The target is a bacterial DUF6036 domain-containing protein.

Target sequence: MLSRDDIRRALVALADELADMSTRCEIVVVGGAAVVLLYGAREATKDVDALILSRIDPALVRKAVQRVADSLGLPDDWLNDAAKGYVHGLALGEVLVDEPALLVRALAPHQLLAMKLSAWRDDVDIDDARLLLAKLSADRDEVWRLVEPHLVPGREMKAYYAFCDLWEAEHGSA

Starting minibinder: ALEYLRKHANVQAYQFWLDYEDEIEEILQTSGSVEEAEEKVRKLFEKHQKEMYGGISDNFEEVLEQIFEQVRQ

The two are predicted to dock like this:
Amino acid sequence: MLSRDDIRRALVALADELADMSTRCEIVVVGGAAVVLLYGAREATKDVDALILSRIDPALVRKAVQRVADSLGLPDDWLNDAAKGYVHGLALGEVLVDEPALLVRALAPHQLLAMKLSAWRDDVDIDDARLLLAKLSADRDEVWRLVEPHLVPGREMKAYYAFCDLWEAEHGSA
Amino acid sequence: ALEYLRKHANVQAYQFWLDYEDEIEEILQTSGSVEEAEEKVRKLFEKHQKEMYGGISDNFEEVLEQIFEQVRQ
Repeated sequence: MLSRDDIRRALVALADELADMSTRCEIVVVGGAAVVLLYGAREATKDVDALILSRIDPALVRKAVQRVADSLGLPDDWLNDAAKGYVHGLALGEVLVDEPALLVRALAPHQLLAMKLSAWRDDVDIDDARLLLAKLSADRDEVWRLVEPHLVPGREMKAYYAFCDLWEAEHGSA
Repeated sequence: ALEYLRKHANVQAYQFWLDYEDEIEEILQTSGSVEEAEEKVRKLFEKHQKEMYGGISDNFEEVLEQIFEQVRQ
């Protein structure tokens, strides 16, 4: 499990490895790692789900990720793109790491919320969604309008019912 | 097309179009039919998936259809 500090240390090390390869990369962090990095609301996450936004040879990124894994004693896949199939549209949020060779952004909170509502698997998804909803500070209709374009196709009804439950839990029946 | 894909499509469709924008534009300018353009874009996509970090998701046909929607524009 990776703490907020573990993730930041690993991302800075990744920037150093990319610099040693004379490469620059921009990534966006999604999923649990984004929530941990943005808010620190929970202690740890399993891995760093990210998307590479730069036009770059993938073999260089895999090599840099492997070197960081070896150096810090992390799993070989500590940074991976397993969530890419669930990212629909691309709304970028705040900068998390800004190193010469690596720019890291979080996915926008409304898209992170869309992904949590689409998954809606367990208490971690629910707790993350609750936090993301609070950070948006918008009324019910506006939140749904921001979320809806980013829902996973085929999961829209599930996500809508999850959103209704989430909203009622946080604001009461209205 | 690129802006539409960024806003509305699976990120893999966006990444593909971004990475191969020049090649796709050439295909669109030189193909005699939509069917010809789609076939050439499919071949380019299949090359791309072998080179992507972590590969293309299991639903690559869905990703391709989003790309083809833009080819048809």

All structures here are computed models, so every effect on binding is a prediction, not a measurement.

## Variant 1: S57D

The parent, meaning the best design so far, is the starting binder. Its loop residue Ser57 grazes target Lys84. What does S57D do?

Prediction: Binding is greatly reduced. The variant cannot be placed reliably on the target, so the cause is unclear.

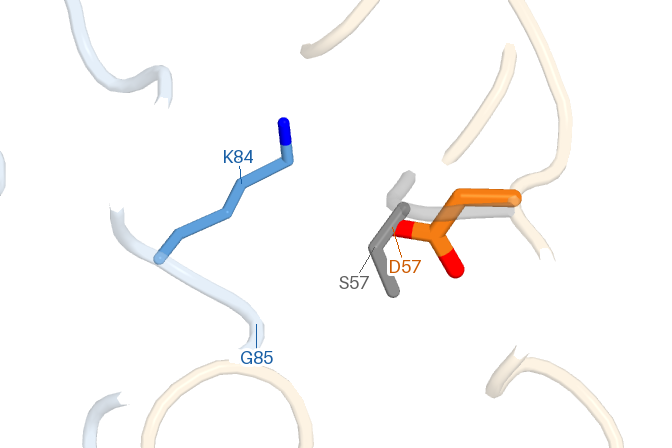
S57D beside target Lys84 and Gly85, with the old side chain gray, the new one orange and target residues blue. The close-ups each come from a single predicted structure, whose polar contacts are dashed; some don't hold up in repeat predictions, and the text doesn't count them.

## Variant 2: A9V

Binder Ala9, in a loop, shares a backbone hydrogen bond with target Gly89. How does A9V fare?

Prediction: The variant scores far below the parent, with no dependable binding arrangement. Branched valine may crowd the closely paired backbones.

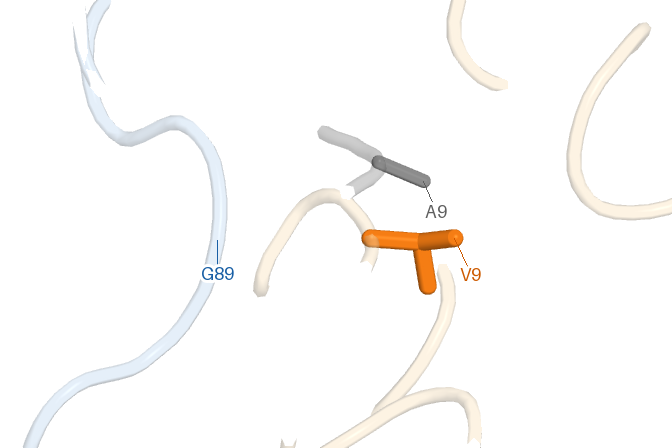
A9V with target Gly89.

## Variant 3: Q12E and M52Y

Binder Gln12, in helix 2, packs against target Lys84, while Met52, in helix 3, makes a backbone hydrogen bond with target Arg62. What follows from Q12E with M52Y?

Prediction: The pair strongly destabilizes the complex. The model leaves the docking uncertain, and neither swap can be singled out.

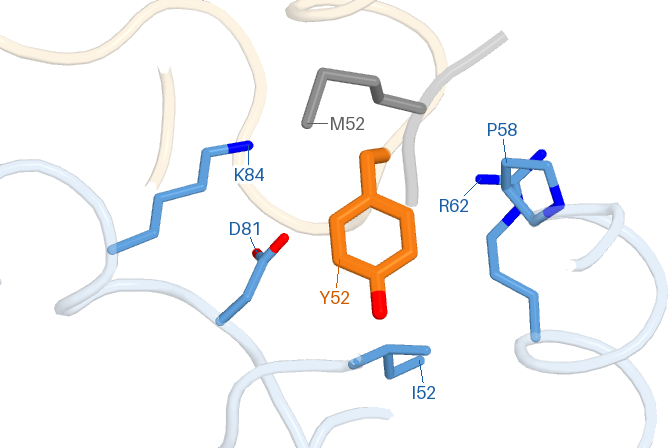
M52Y with target Ile52, Pro58, Arg62, Asp81 and Lys84.

## Variant 4: G54Q and Q66H

Binder Gly54, in a loop, brushes target Arg62, Asp81 and Lys84. Binder Gln66, in helix 4, skims target His88. What happens with G54Q and Q66H?

Prediction: Binding falls sharply, and no trustworthy complex emerges. Losing glycine's flexibility could strain the loop, though either swap may be responsible.

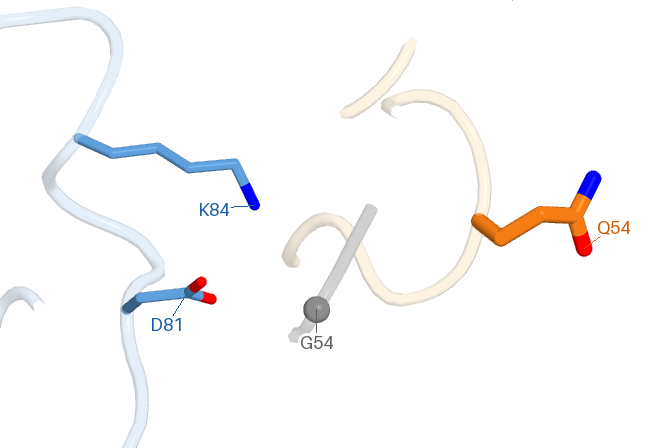
G54Q, laid onto the parent's pose, with target Asp81 and Lys84.

## Variant 5: L18N and N59Y

Binder Leu18, in helix 2, lightly touches target Leu53 and Arg55, and the binder's loop residue Asn59 just reaches target Gly85. How do L18N and N59Y compare with the parent?

Prediction: They score below it. The binder's position is too uncertain to tell which swap matters.

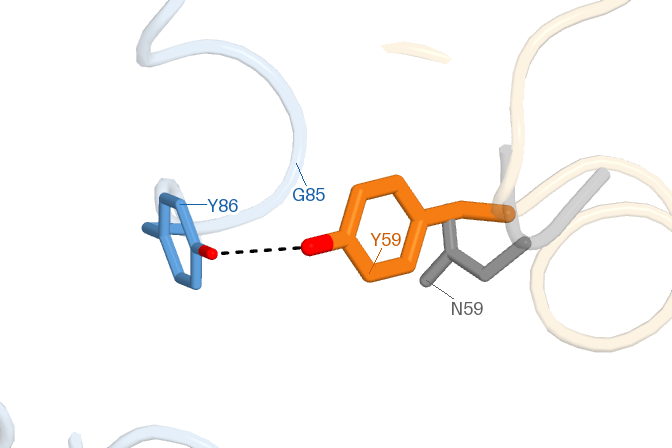
N59Y with target Gly85 and Tyr86.

## Variant 6: R6E and Y53F

Binder Arg6, in helix 1, hydrogen-bonds to the backbone of target Leu90. Binder Tyr53, in helix 3, lies against target Ile52, Val61, Arg62, Leu79, Asn80 and Asp81, and bonds to the Leu79 backbone. What do R6E and Y53F do?

Prediction: Binding is much reduced, with no reliable placement. One swap reverses a charge and the other removes a hydroxyl, so either could disrupt hydrogen bonding.

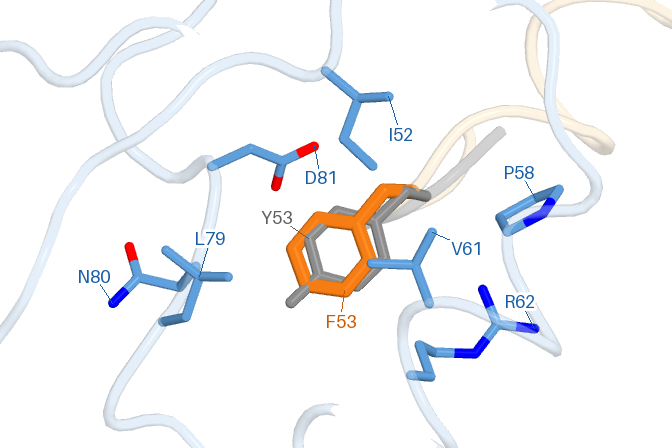
Y53F with target Ile52, Arg62, Leu79, Asp81 and their neighbors.

## Variant 7: D19F

Binder Asp19, in helix 2, has a backbone hydrogen bond with target Arg55. What is the effect of D19F?

Prediction: Binding is improved, and this variant becomes the parent. Phe19 keeps the bond and packs against target Leu53, Ser54 and Arg55. The ring probably covers surface that aspartate cannot, outweighing binder Tyr53's lost packing against target Leu79 and Asn80.

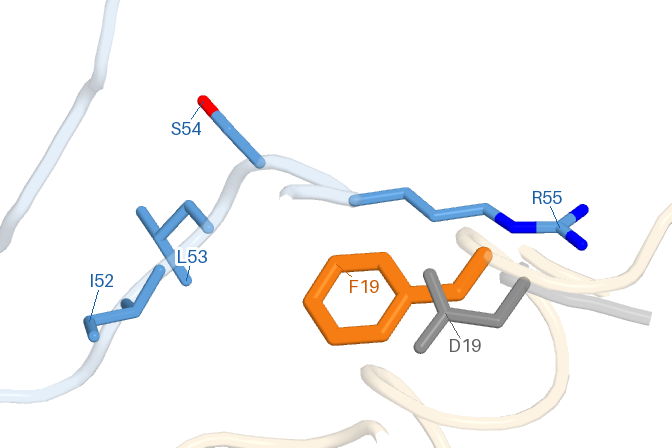
D19F with target Ile52, Leu53, Ser54 and Arg55.

## Variant 8: Q49M

Binder Gln49, in helix 3, has no lasting contact with the target. Does Q49M matter?

Prediction: It stabilizes the complex and is carried forward. Met49 has no lasting contact either, so the effect is presumably indirect. Binder Leu18 now packs against target Leu53 and Arg55, while Phe19 shifts from target Leu53 to Ile52 and gives up its hydrogen bond.

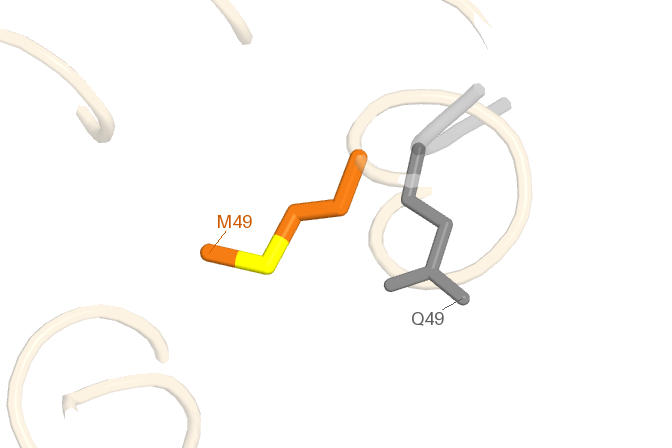
Q49M, with no target residue close enough to be drawn.

## Variant 9: L18K and Y53I

In this parent, binder Leu18 rests on target Leu53 and Arg55, and binder Tyr53 on target Asp81 and Lys84. What comes of L18K with Y53I?

Prediction: Binding is reduced. Lys18 makes no sustained contact, and Ile53 packs against target Ile52 instead of the tyrosine's partners. Lost packing at either position could explain the drop.

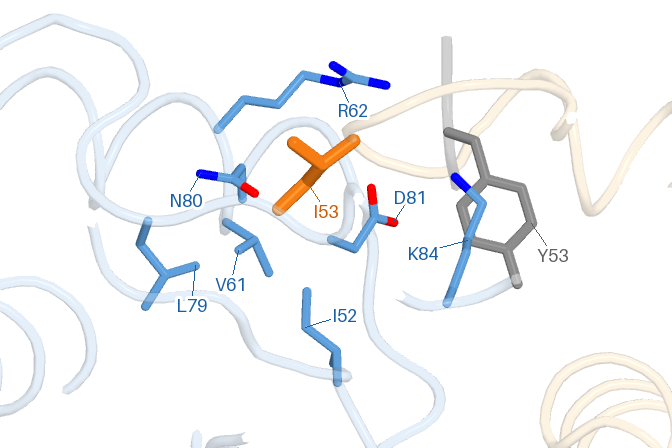
Y53I with target Ile52, Arg62, Asp81, Lys84 and their neighbors.

## Variant 10: L18E

Binder Leu18 covers target Leu53 and the positively charged Arg55. How does L18E alone fare?

Prediction: It scores far below the parent. Glu18 only grazes target Leu53 and forms no salt bridge with Arg55. This patch seems to favor nonpolar packing, consistent with the paired asparagine and lysine variants.

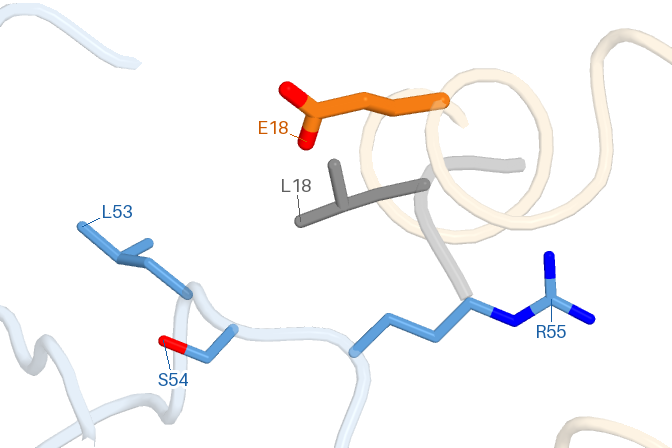
L18E with target Leu53, Ser54 and Arg55.

## Variant 11: F19H

Binder Phe19 lies against target Ile52, Ser54 and Arg55. What changes with F19H?

Prediction: The swap destabilizes the complex. His19 hydrogen-bonds to the backbone of target Ile56, but the ring's packing disappears, as does binder Leu18's against target Leu53. A polar bond apparently cannot repay the lost hydrophobic contact.

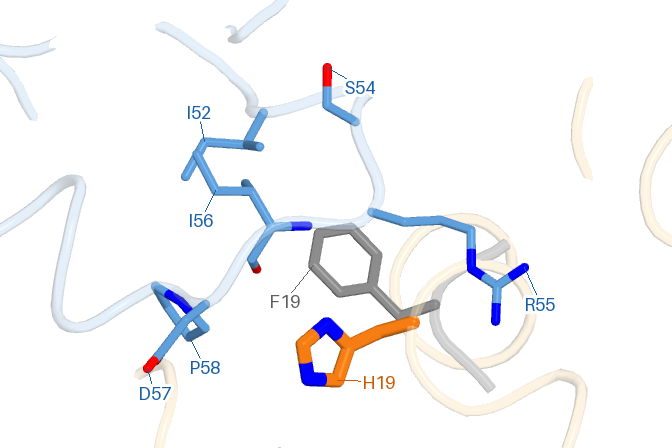
F19H with target Ile52, Ser54, Arg55, Ile56, Asp57 and Pro58.

## Variant 12: Y53A

Binder Tyr53 leans on target Asp81 and Lys84. What does Y53A do?

Prediction: Binding is reduced. Ala53 merely brushes target Arg62, and its methyl group is probably too short to replace the tyrosine's packing.

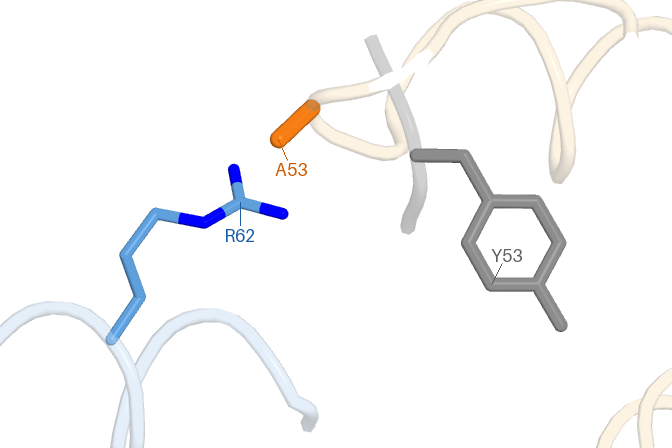
Y53A with target Arg62, the parent binder laid onto the variant's pose.

## Variant 13: K7E and S57D

Binder Lys7, in helix 1, skims target Gly89, and binder Ser57 still grazes target Lys84. How do K7E and S57D fare together?

Prediction: They score above the parent, and both are kept. The contacts remain glancing and do not explain the gain. Added negative charge might suit the target's nearby basic residues, but neither swap can be credited separately. S57D alone scored far below the starting binder, so context appears to matter.

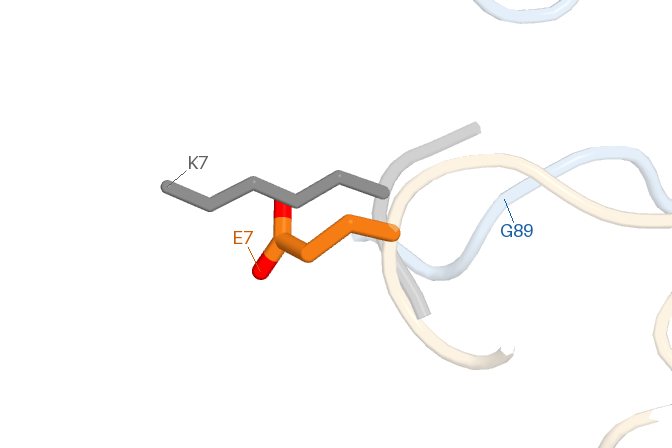
K7E with target Gly89.

## Variant 14: V11M and F19M

Binder Val11, in helix 2, nestles among target Leu51, Lys84, Val87 and Leu90, with a backbone hydrogen bond to Val87. Binder Phe19 now touches target Ile52 and Pro58. What follows from V11M with F19M?

Prediction: Binding is greatly reduced. Met11 trades target Lys84 for Gly89, and Met19 retains only Pro58. Binder Tyr14 and Leu18 also lose packing against target Leu90 and Leu53, respectively. Flexible methionines may fit these sites poorly, though their separate effects are unknown.

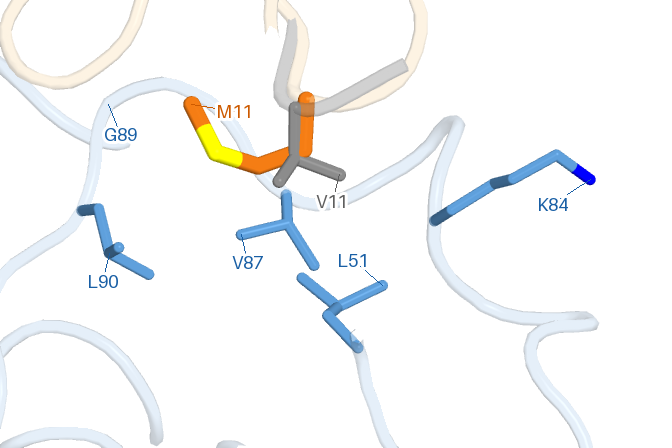
V11M with target Leu51, Lys84, Val87, Gly89 and Leu90.

## Variant 15: E21R

Binder Glu21, in helix 2, just reaches target Arg55. What is the effect of E21R?

Prediction: The variant scores below the parent. Arg21 holds no steady contact, and although binder Phe19 gains contacts, Arg6, Val11 and Leu18 each lose some packing. Repulsion from target Arg55 may shift the helix.

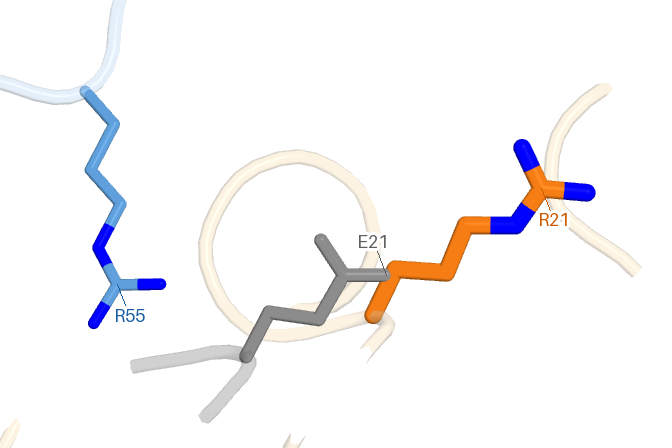
E21R with target Arg55.

## Variant 16: V11I and E21R

Binder Val11 sits among target Leu51, Lys84, Val87 and Leu90, with binder Glu21 at the edge of target Arg55. How does V11I combined with E21R fare?

Prediction: The pair destabilizes the complex. Ile11 keeps target Leu51 and Val87, including the backbone bond, but loses Lys84 and Leu90. Arg21 again makes no lasting contact. Isoleucine may be too bulky, but E21R already lowers predicted binding on its own.

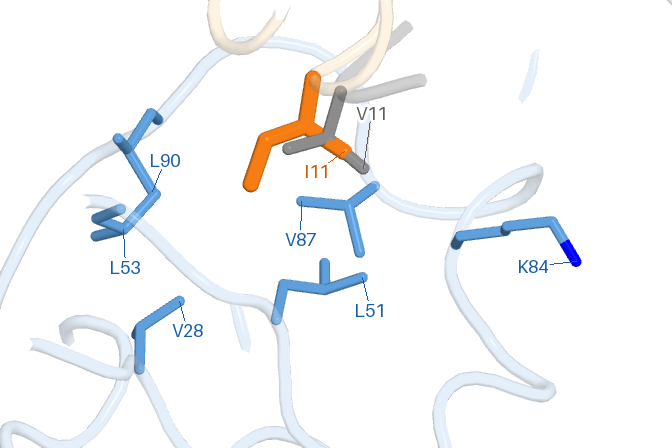
V11I with target Val28, Leu51, Leu53, Lys84, Val87 and Leu90.

## What this target wants

The best design is variant 13, carrying K7E, D19F, Q49M and S57D. It scores far above the start, and its interface is modeled with confidence.

Final sequence: ALEYLREHANVQAYQFWLFYEDEIEEILQTSGSVEEAEEKVRKLFEKHMKEMYGGIDDNFEEVLEQIFEQVRQ

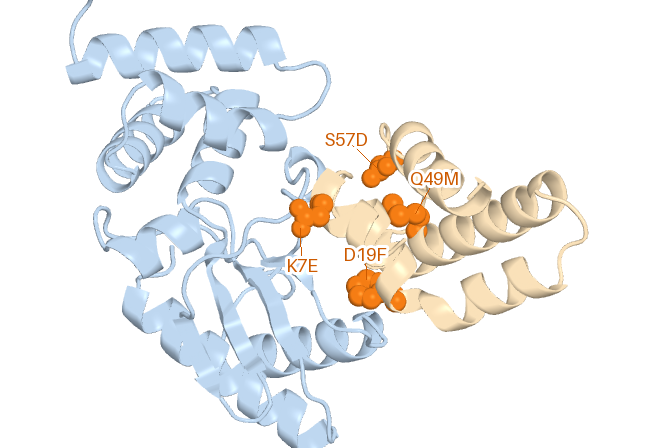
The final complex, with the target pale blue, the binder pale orange and side chains that differ from the start as orange spheres.

The predictions favor keeping the hydrogen bonds that binder Arg6, His8, Ala9, Asn10 and Val11 make along the target stretch from Lys84 to Leu90, and the one from binder Gln15 to the backbone of target Ile52. Compact side chains appear to suit binder positions 9 and 11, with Val11 and Tyr14 both covering target Leu90.

They also favor hydrophobic residues against the target segment from Ile52 to Pro58: leucine at binder position 18 and phenylalanine at 19. In helix 3, binder Met52 packs against target Pro58 and Arg62, while Tyr53 supplies a large ring against target Asp81 and Lys84 and a hydrogen bond to Asp81. Methionine at binder position 49 seems to help indirectly, and the acidic residues at 7 and 57 are supported only as a pair.

On the binder, the predictions argue against polar or charged residues at 18 and 19, valine at 9, a small side chain at 53 and arginine at 21. Larger residues at 11 also look unfavorable, though they appear only alongside other swaps.